Designing a small protein to grip a viral methyltransferase

The target is a putative methyltransferase from a viral metagenome, and the sequence used here may be only one domain of it. Enzymes of this family transfer methyl groups from a donor molecule to a substrate. The binder is a minibinder of 74 residues, a small helical protein with a short strand.

Target: MLNNVTKESIAKTVESFTTLTNLDSRLKEMRDFVEKHVYGFGERCFYHMWKLVLDELPDSSDLMEIGVYKGQIIALWRLLKPESRIFGISPLSSYAGNDTPSHPDTDYVKHIKDLHNHLKISSDNTYIFNGLSTDQAMYERVKGMSFNVLYIDGCHERWAVEIDFKWYSPLVKVGGYLVVDDASCNLPIPYGMFPGIKDVSDVTDEWYSDNKESFEEIMVVMHNRVFKRIK

Starting design: MSEKEKIFKKFEKKVKKLIKEFLADLENDDDVEKVLEKFIFRMKSAFLMFIYLAFDDEKVIPLGSFFDEEDEEE

The predicted pose of the binder on its target:
């Protein structure tokens, strides 16, 4: 599907997926709620992207997000895949020693549970590993697992993104998907559209260059890039 | 009762419930392999919950209501 990524193809994908999100009443209703009540990180077009990815997978799939924040994505996954087993790795902290402003001390677990309750979706079989994906002890907890989806959405520092790819990309099952947030700075992103973060984008390109025998890029949706593991 | 004993009792209750659901599914669905795969998937989830709660120093937060059921009142 992915052929000749251009400014025009990216713009058309964003427009098309935004329209398709709005035509699905579940997705529109959830995104409208998130924009009104939960900051509105992410983009409306990503909801249709996730529907496409998850529709390709078994009902009983294992899904992992690095960087959970207030839980929009894990809640969307539960909506789209009720029978899945969902994992997160997140410090569940508004500040972990970086200089980037974030929310002050807040109860992230409560925010995540409240979102599930508002959407009337089950929080069963959802597990958050409280800590940093870059901690060796965290990798040791997770390294025996494998996933139909891995979403890299954690720390934006180059060294941290390198670890996230190195340690966790091998845990994606053959036929599964690796999705990376903030990864499109080196693509022809239309003027005025957020391309992601340079360090994340550079590491993604470097990782993909080294892994083309195992992964194939199948979609670019604004600053999200989607890779399928083929072997 | 220790915390581990309370967690183990909740785990036992969950396992019994999953077995009952499995037997019911077998009576209602001719696709035995699909029913078995679903049961194994759910049983693994219960074991993970138990292991993380009983042997992990609060680093895993299960969002589900493993402990939110009011089973002991009824």
């Amino acid at each position: 599907m992915l052929n000749n990524v251009t400014k025009e193809s990216i713009a058309k994908t964003v427009e098309s997926f935004t329209t398709l999100t709005n035509l699905d009443s579940r997705l529109k209703e959830m995104r409208d709620f998130v924009e009104k009540h939960v900051y509105g990180f992410g983009e409306r077009c990503f909801y249709h992207m996730w529907k496409l990815v998850l529709d390709e997978l078994p009902d009983s799939s294992d899904l992992m997000e690095i960087g959970v924040y207030k839980g929009q994505i894990i809640a969307l996954w539960r909506l789209l895949k009720p029978e899945s087993r969902i994992f997160g790795i997140s410090p569940l902290s508004s500040y972990a020693g970086n200089d980037t402003p974030s929310h002050p001390d807040t109860d992230y677990v409560k925010h995540i549970k409240d979102l599930h309750n508002h959407l009337k979706i089950s929080s069963d079989n959802t597990y958050i590993f409280n800590g940093l994906s870059t901690d060796q002890a965290m990798y040791e907890r997770v390294k025996g697992m494998s996933f139909n989806v891995l979403y890299i959405d954690g720390c934006h520092e180059r060294w941290a993104v390198e670890i996230d790819f190195k340690w966790y990309s091998p845990l994606v099952k053959v036929g599964g998907y690796l999705v990376v947030d903030d990864a499109s700075c080196n693509l022809p992103i239309p003027y005025g559209m957020f391309p992601g973060i340079k360090d994340v984008s550079d590491v993604t390109d470097e990782w993909y260059s080294d892994n083309k025998e195992s992964f194939e890029e199948i979609m670019v949706v604004m600053h999200n890039r989607v890779f399928k593991r083929i072997k | 009762m220790s915390e581990k004993e309370k967690i183990f009792k909740k785990f036992e209750k969950k396992v019994k419930k999953l077995i009952k659901e499995f037997l019911a599914d077998l009576e209602n669905d001719d696709d035995v392999e699909k029913v078995l795969e679903k049961f194994i998937f759910r049983m693994k989830s219960a074991f993970l919950m138990f292991i993380y709660l009983a042997f992990d120093d609060e680093k895993v937060i299960p969002l589900g209501s493993f402990f939110d059921e009011e089973d002991e009142e009824e």

Every structure and every outcome below is computed, not measured, so real binding could turn out differently.

The site on the target combines a strand running from T126 to N130, a patch around S60, S61, E83, S84 and R85, and a helical face with V109, I112, K113 and H116. The binder meets it with two elements. Along its second helix, F41 lies against S60, S61, S84 and R85, R42 forms a salt bridge with E83, and M49 rests on Y127. K44 touches R85 even though both are positively charged. After the helix, residues 59 to 64 run beside the target's strand, joined to it by hydrogen bonds between the two backbones. There I61 reaches V109 and N130, while L63 sits among I112, K113, T126 and I128.

The first mutant is D56N/L63Y, with both changes in the loops flanking the binder's strand. It is predicted to weaken binding, so the current lead stays as it is. D56 had no steady contact with the target, whereas L63 filled a largely greasy pocket. Tyrosine is bulkier and carries a polar hydroxyl, which may suit that pocket poorly, but the model gives no reliable pose for the mutant and the two mutations can't be separated.

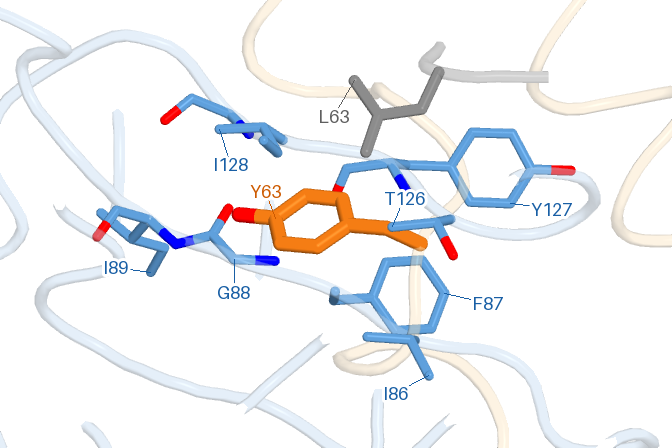
Close-up of L63Y laid onto the earlier design's pose, with the old side chain gray, the new one orange, and target residues including T126, Y127 and I128 blue. Dashes in these pictures mark polar contacts in a single prediction; a bond that most other predictions lack is treated as absent in the text.

Next comes K44N/L48A, two mutations on the helix. Predicted affinity falls, and the lead is kept. K44 lay along R85, and L48 made only light contact with R85 and F87. Both replacements are shorter, so lost contact is a plausible cause, though without a trustworthy pose it can't be checked.

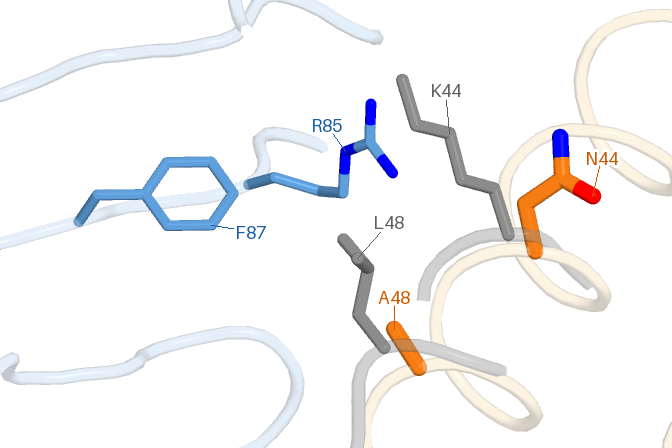
Close-up of K44N and L48A beside the target's R85 and F87.

R42N/I61V changes one helix residue and one strand residue. The pair is computed to be unfavorable and is dropped. R42 held a salt bridge with E83, and neutral asparagine can't replace that charge pairing, which may be the main loss. I61V only trims a greasy side chain near V109 and N130, but its share is unknown, as the new pose is unreliable.

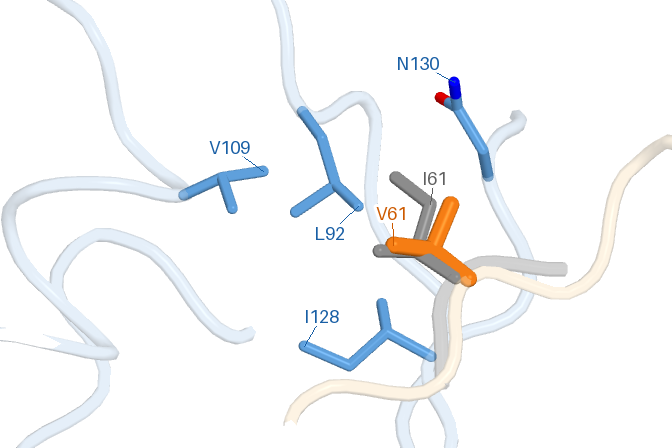
Close-up of I61V near the target's V109, I128 and N130.

L48F/L63I enlarges one greasy residue on the helix and reshapes another in the loop. It is predicted to diminish binding, and the lead does not change. L63 was in close contact with I112, K113, T126 and I128. Isoleucine is just as greasy but branches differently, so shape may matter there as well as greasiness. L48F could equally be to blame, and the model offers no dependable contacts to decide between them.

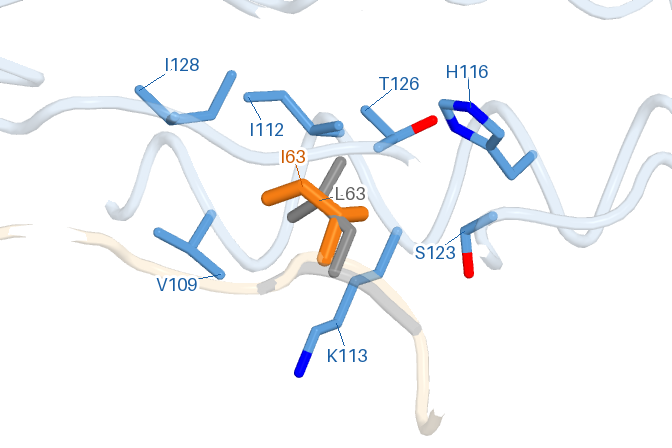
Close-up of L63I among target residues including I112, K113, T126 and I128.

R42I tests the helix arginine alone. This mutant is also predicted to weaken binding, so R42 stays. Isoleucine has no charge to offer E83, and losing the salt bridge is the likeliest explanation. The pose itself is uncertain, but here no second mutation clouds the result.

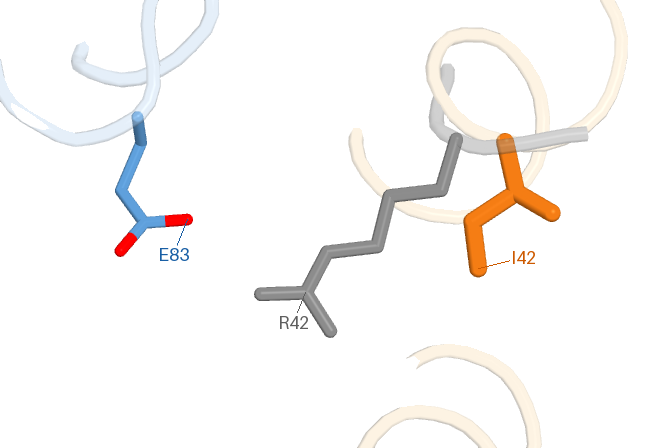
Close-up of R42I facing the target's E83.

S45G/M49T alters two positions one helical turn apart. It is predicted to strengthen binding and becomes the current lead. G45 loses the serine's hydrogen bond to R85 but keeps its backbone hydrogen bond to Y127. At 49, greasy contact with Y127 gives way to a hydrogen bond, which a threonine side chain can make and a methionine's can hardly match. That may help, although the gain belongs to the pair. Nearby, L63 now touches H116 while giving up its contact with I128 and its backbone hydrogen bond to S123.

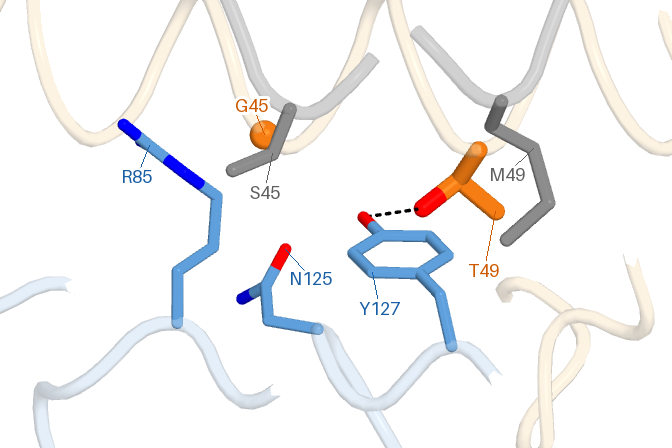
Close-up of S45G and M49T near the target's R85, N125 and Y127.

Y52L, made on this new lead, swaps an aromatic helix residue for a smaller greasy one. Predicted affinity drops, and the tyrosine is retained. Y52 lay against Y127, and L52 finds no steady partner. L48 picks up contact with F87, but K44 loses its contact with R85. The simplest reading is that leucine lacks the broad aromatic ring needed to cover Y127.

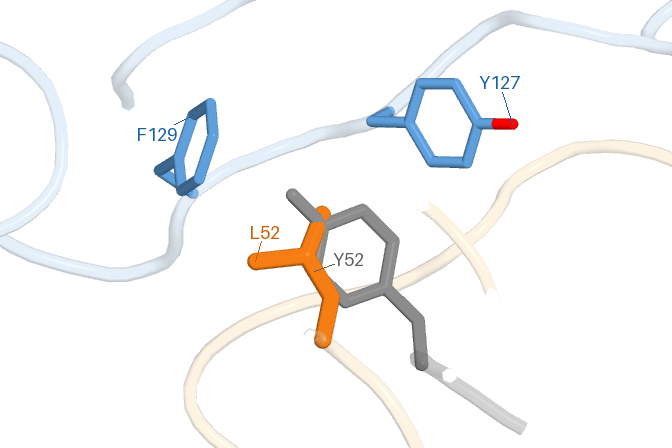
Close-up of Y52L near the target's Y127 and F129.

I61M puts a longer, more flexible side chain on the strand. It is computed to be unfavorable, so I61 remains. The backbone hydrogen bond to I128 survives, and M61 even touches V109 and I128, while K44 again loses R85. The contacts at 61 therefore don't explain the decline; the flexibility of methionine is one possible cost.

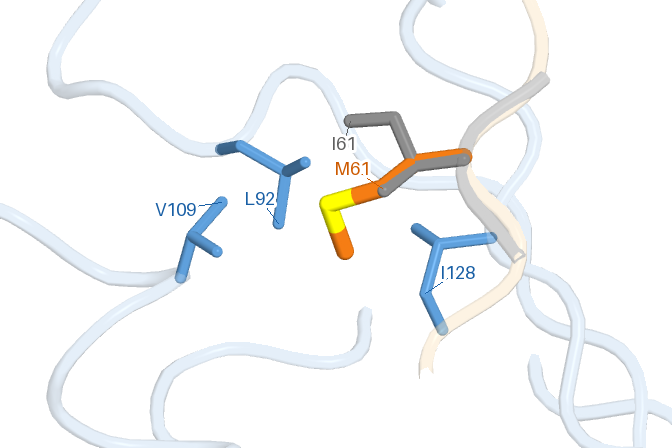
Close-up of I61M near the target's L92, V109 and I128.

L48N/I61T/L63R brings polar or charged side chains to three greasy positions. Binding is predicted to fall sharply, and none of the three is carried forward. The most exposed risk is at 63, where leucine touched I112, K113, H116, S123 and T126: arginine would place a positive charge beside K113. That is only an inference, since no reliable pose emerges and the three mutations arrive together.

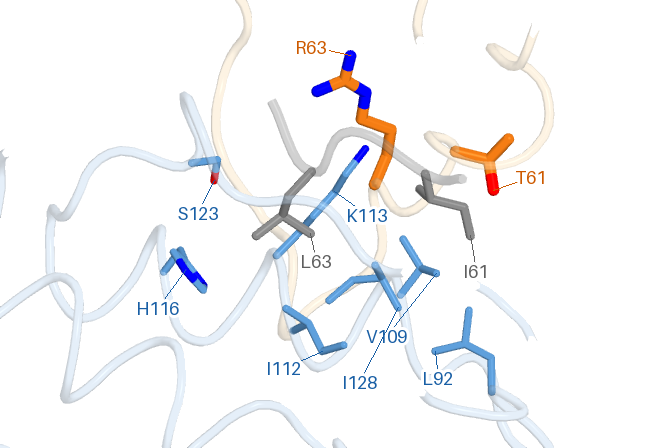
Close-up of L63R and I61T laid onto the earlier design's pose, near target residues including V109, I112, K113 and I128.

F67E replaces a greasy aromatic residue with an acidic one in the loop beyond the strand. This single mutation is predicted to boost binding, and it joins S45G/M49T in the lead. F67 had no steady contact with the target, while E67 sits near D124, another negative charge. That contact can't account for a gain. Relieving the protein of an exposed greasy side chain might, but the model doesn't show it.

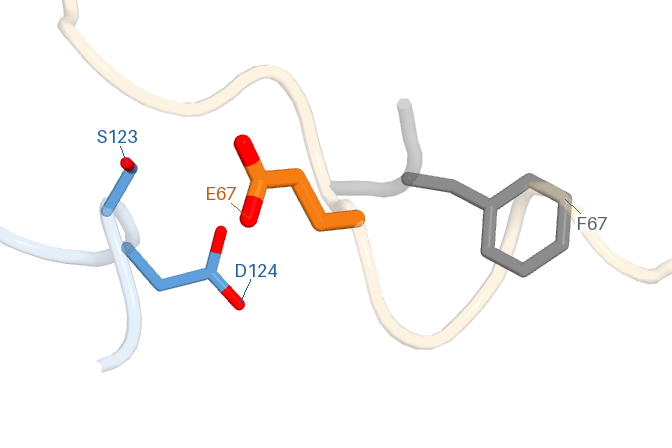
Close-up of F67E near the target's S123 and D124.

L48F/I61V returns to the helix and strand together, now on the updated lead. It is predicted to weaken binding by a large margin, and the lead holds. Yet the contacts look fuller: F48 touches R85, F87 and Y127, and V61 reaches V109 while keeping its backbone bond to I128. Only K44's contact with R85 disappears. Phenylalanine's extra bulk may strain the helix's fit, but the listed contacts don't prove it.

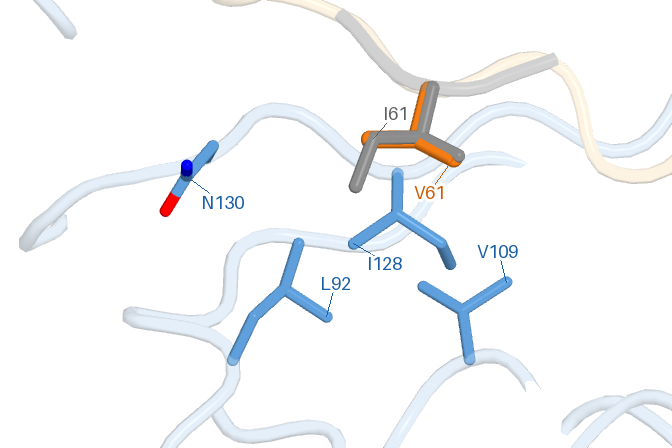
Close-up of I61V near the target's L92, V109, I128 and N130.

F41Q/L48I/T49W changes three helix positions at once. Predicted affinity falls steeply, and all three are rejected. F41 covered S60, S61, S84 and R85, and T49 held its hydrogen bond to Y127. Glutamine has no aromatic ring, and tryptophan is far larger than threonine, so either could be costly. With no dependable pose, the blame can't be divided.

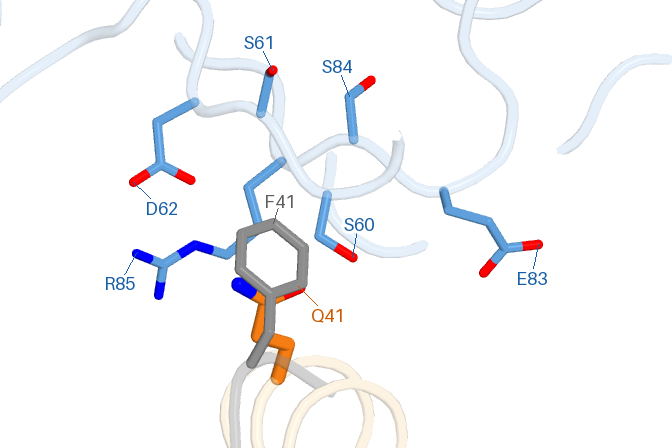
Close-up of F41Q near target residues including S60, S61, S84 and R85.

K59N/I61V/P62V rewrites three neighbors along the binder's edge. The trio is predicted to strengthen binding and becomes the lead. N59 keeps the backbone hydrogen bond to N130, V61 keeps its own to I128 and gains V109, and V62 still rests on Y127. Y52 now also reaches F129, while L48 lets go of Y127. Valine is well suited to strands, more so than proline, which may help at 62, but the gain belongs to the three together.

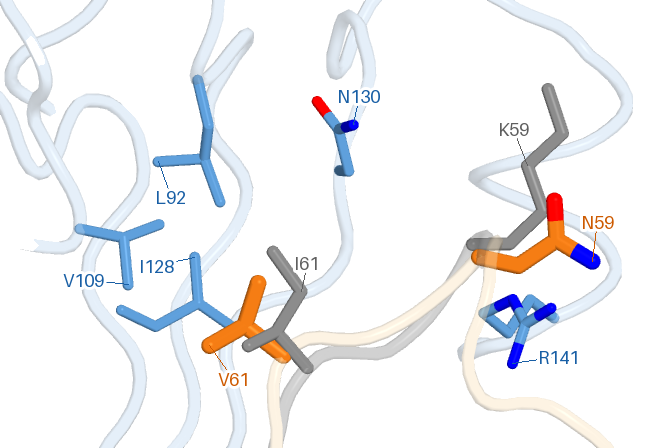
Close-up of I61V and K59N near target residues including V109, I128, N130 and R141.

S2T/E33D makes two conservative swaps away from the interface. Predicted binding is essentially unchanged, and the lead stays put. Neither position has steady contact with the target before or after. Small shifts appear elsewhere, with F66 forming a backbone hydrogen bond to D124 and D68 coming near that same acidic residue, but they bring no clear benefit.

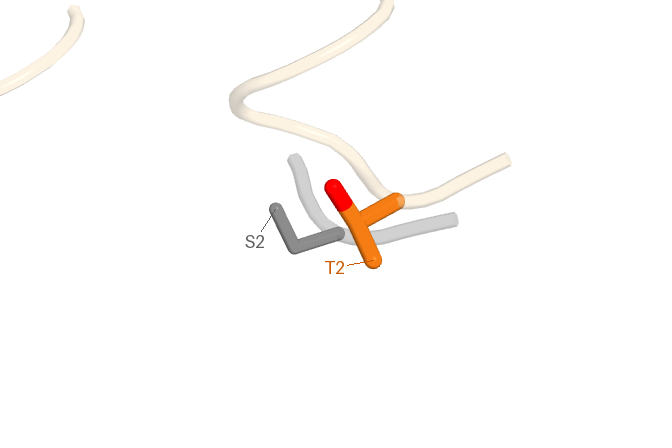
Close-up of S2T, with no target residue near enough to be drawn.

I40L exchanges two greasy side chains of equal size on the helix. It too is predicted to leave binding about where it was, and I40 is kept. The residue doesn't touch the target in either form, which fits the flat result.

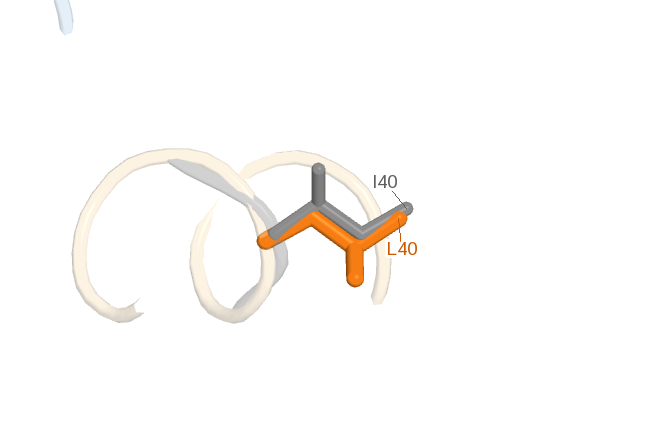
Close-up of I40L, with no target residue near enough to be drawn.

The overall best is therefore the lead that began with S45G/M49T, added F67E, and then took K59N/I61V/P62V. It is predicted to bind far more strongly than the starting design, with a confidently modelled interface.

Final design: MSEKEKIFKKFEKKVKKLIKEFLADLENDDDVEKVLEKFIFRMKGAFLTFIYLAFDDENVVVLGSFEDEEDEEE

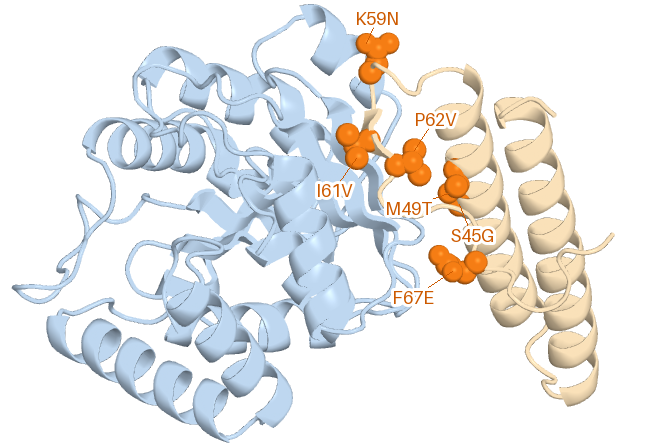
The whole final complex, with the target pale blue, the binder pale orange, and the side chains that differ from the start shown as orange spheres.

What does this target want from a binder? The predictions favor a helix that keeps an arginine at 42 to pair with E83; both neutral replacements fared worse, one of them alone. They favor an aromatic residue at 52 to cover Y127, and F41 against the serines and R85 looks worth keeping, though its only replacement came in company. At 45 and 49, small residues that leave hydrogen bonds to Y127 are favored as a pair.

On the strand, the backbone hydrogen bonds to I128 and N130 persist in the best model. Position 61 favors a compact, branched greasy residue, but valine's record depends on its partners: it appears in two weaker mutants and one stronger one. Leucine at 63 is the safest choice, since tyrosine, isoleucine and arginine all came with losses, each alongside other mutations. Every replacement of L48 also came in a weaker combination, so that leucine is best left alone. At 67, glutamate is favored over phenylalanine, for reasons the contacts leave open. The things to avoid are losing the charge opposite E83, shrinking the aromatic over Y127, and crowding the strand with a long, flexible side chain at 61.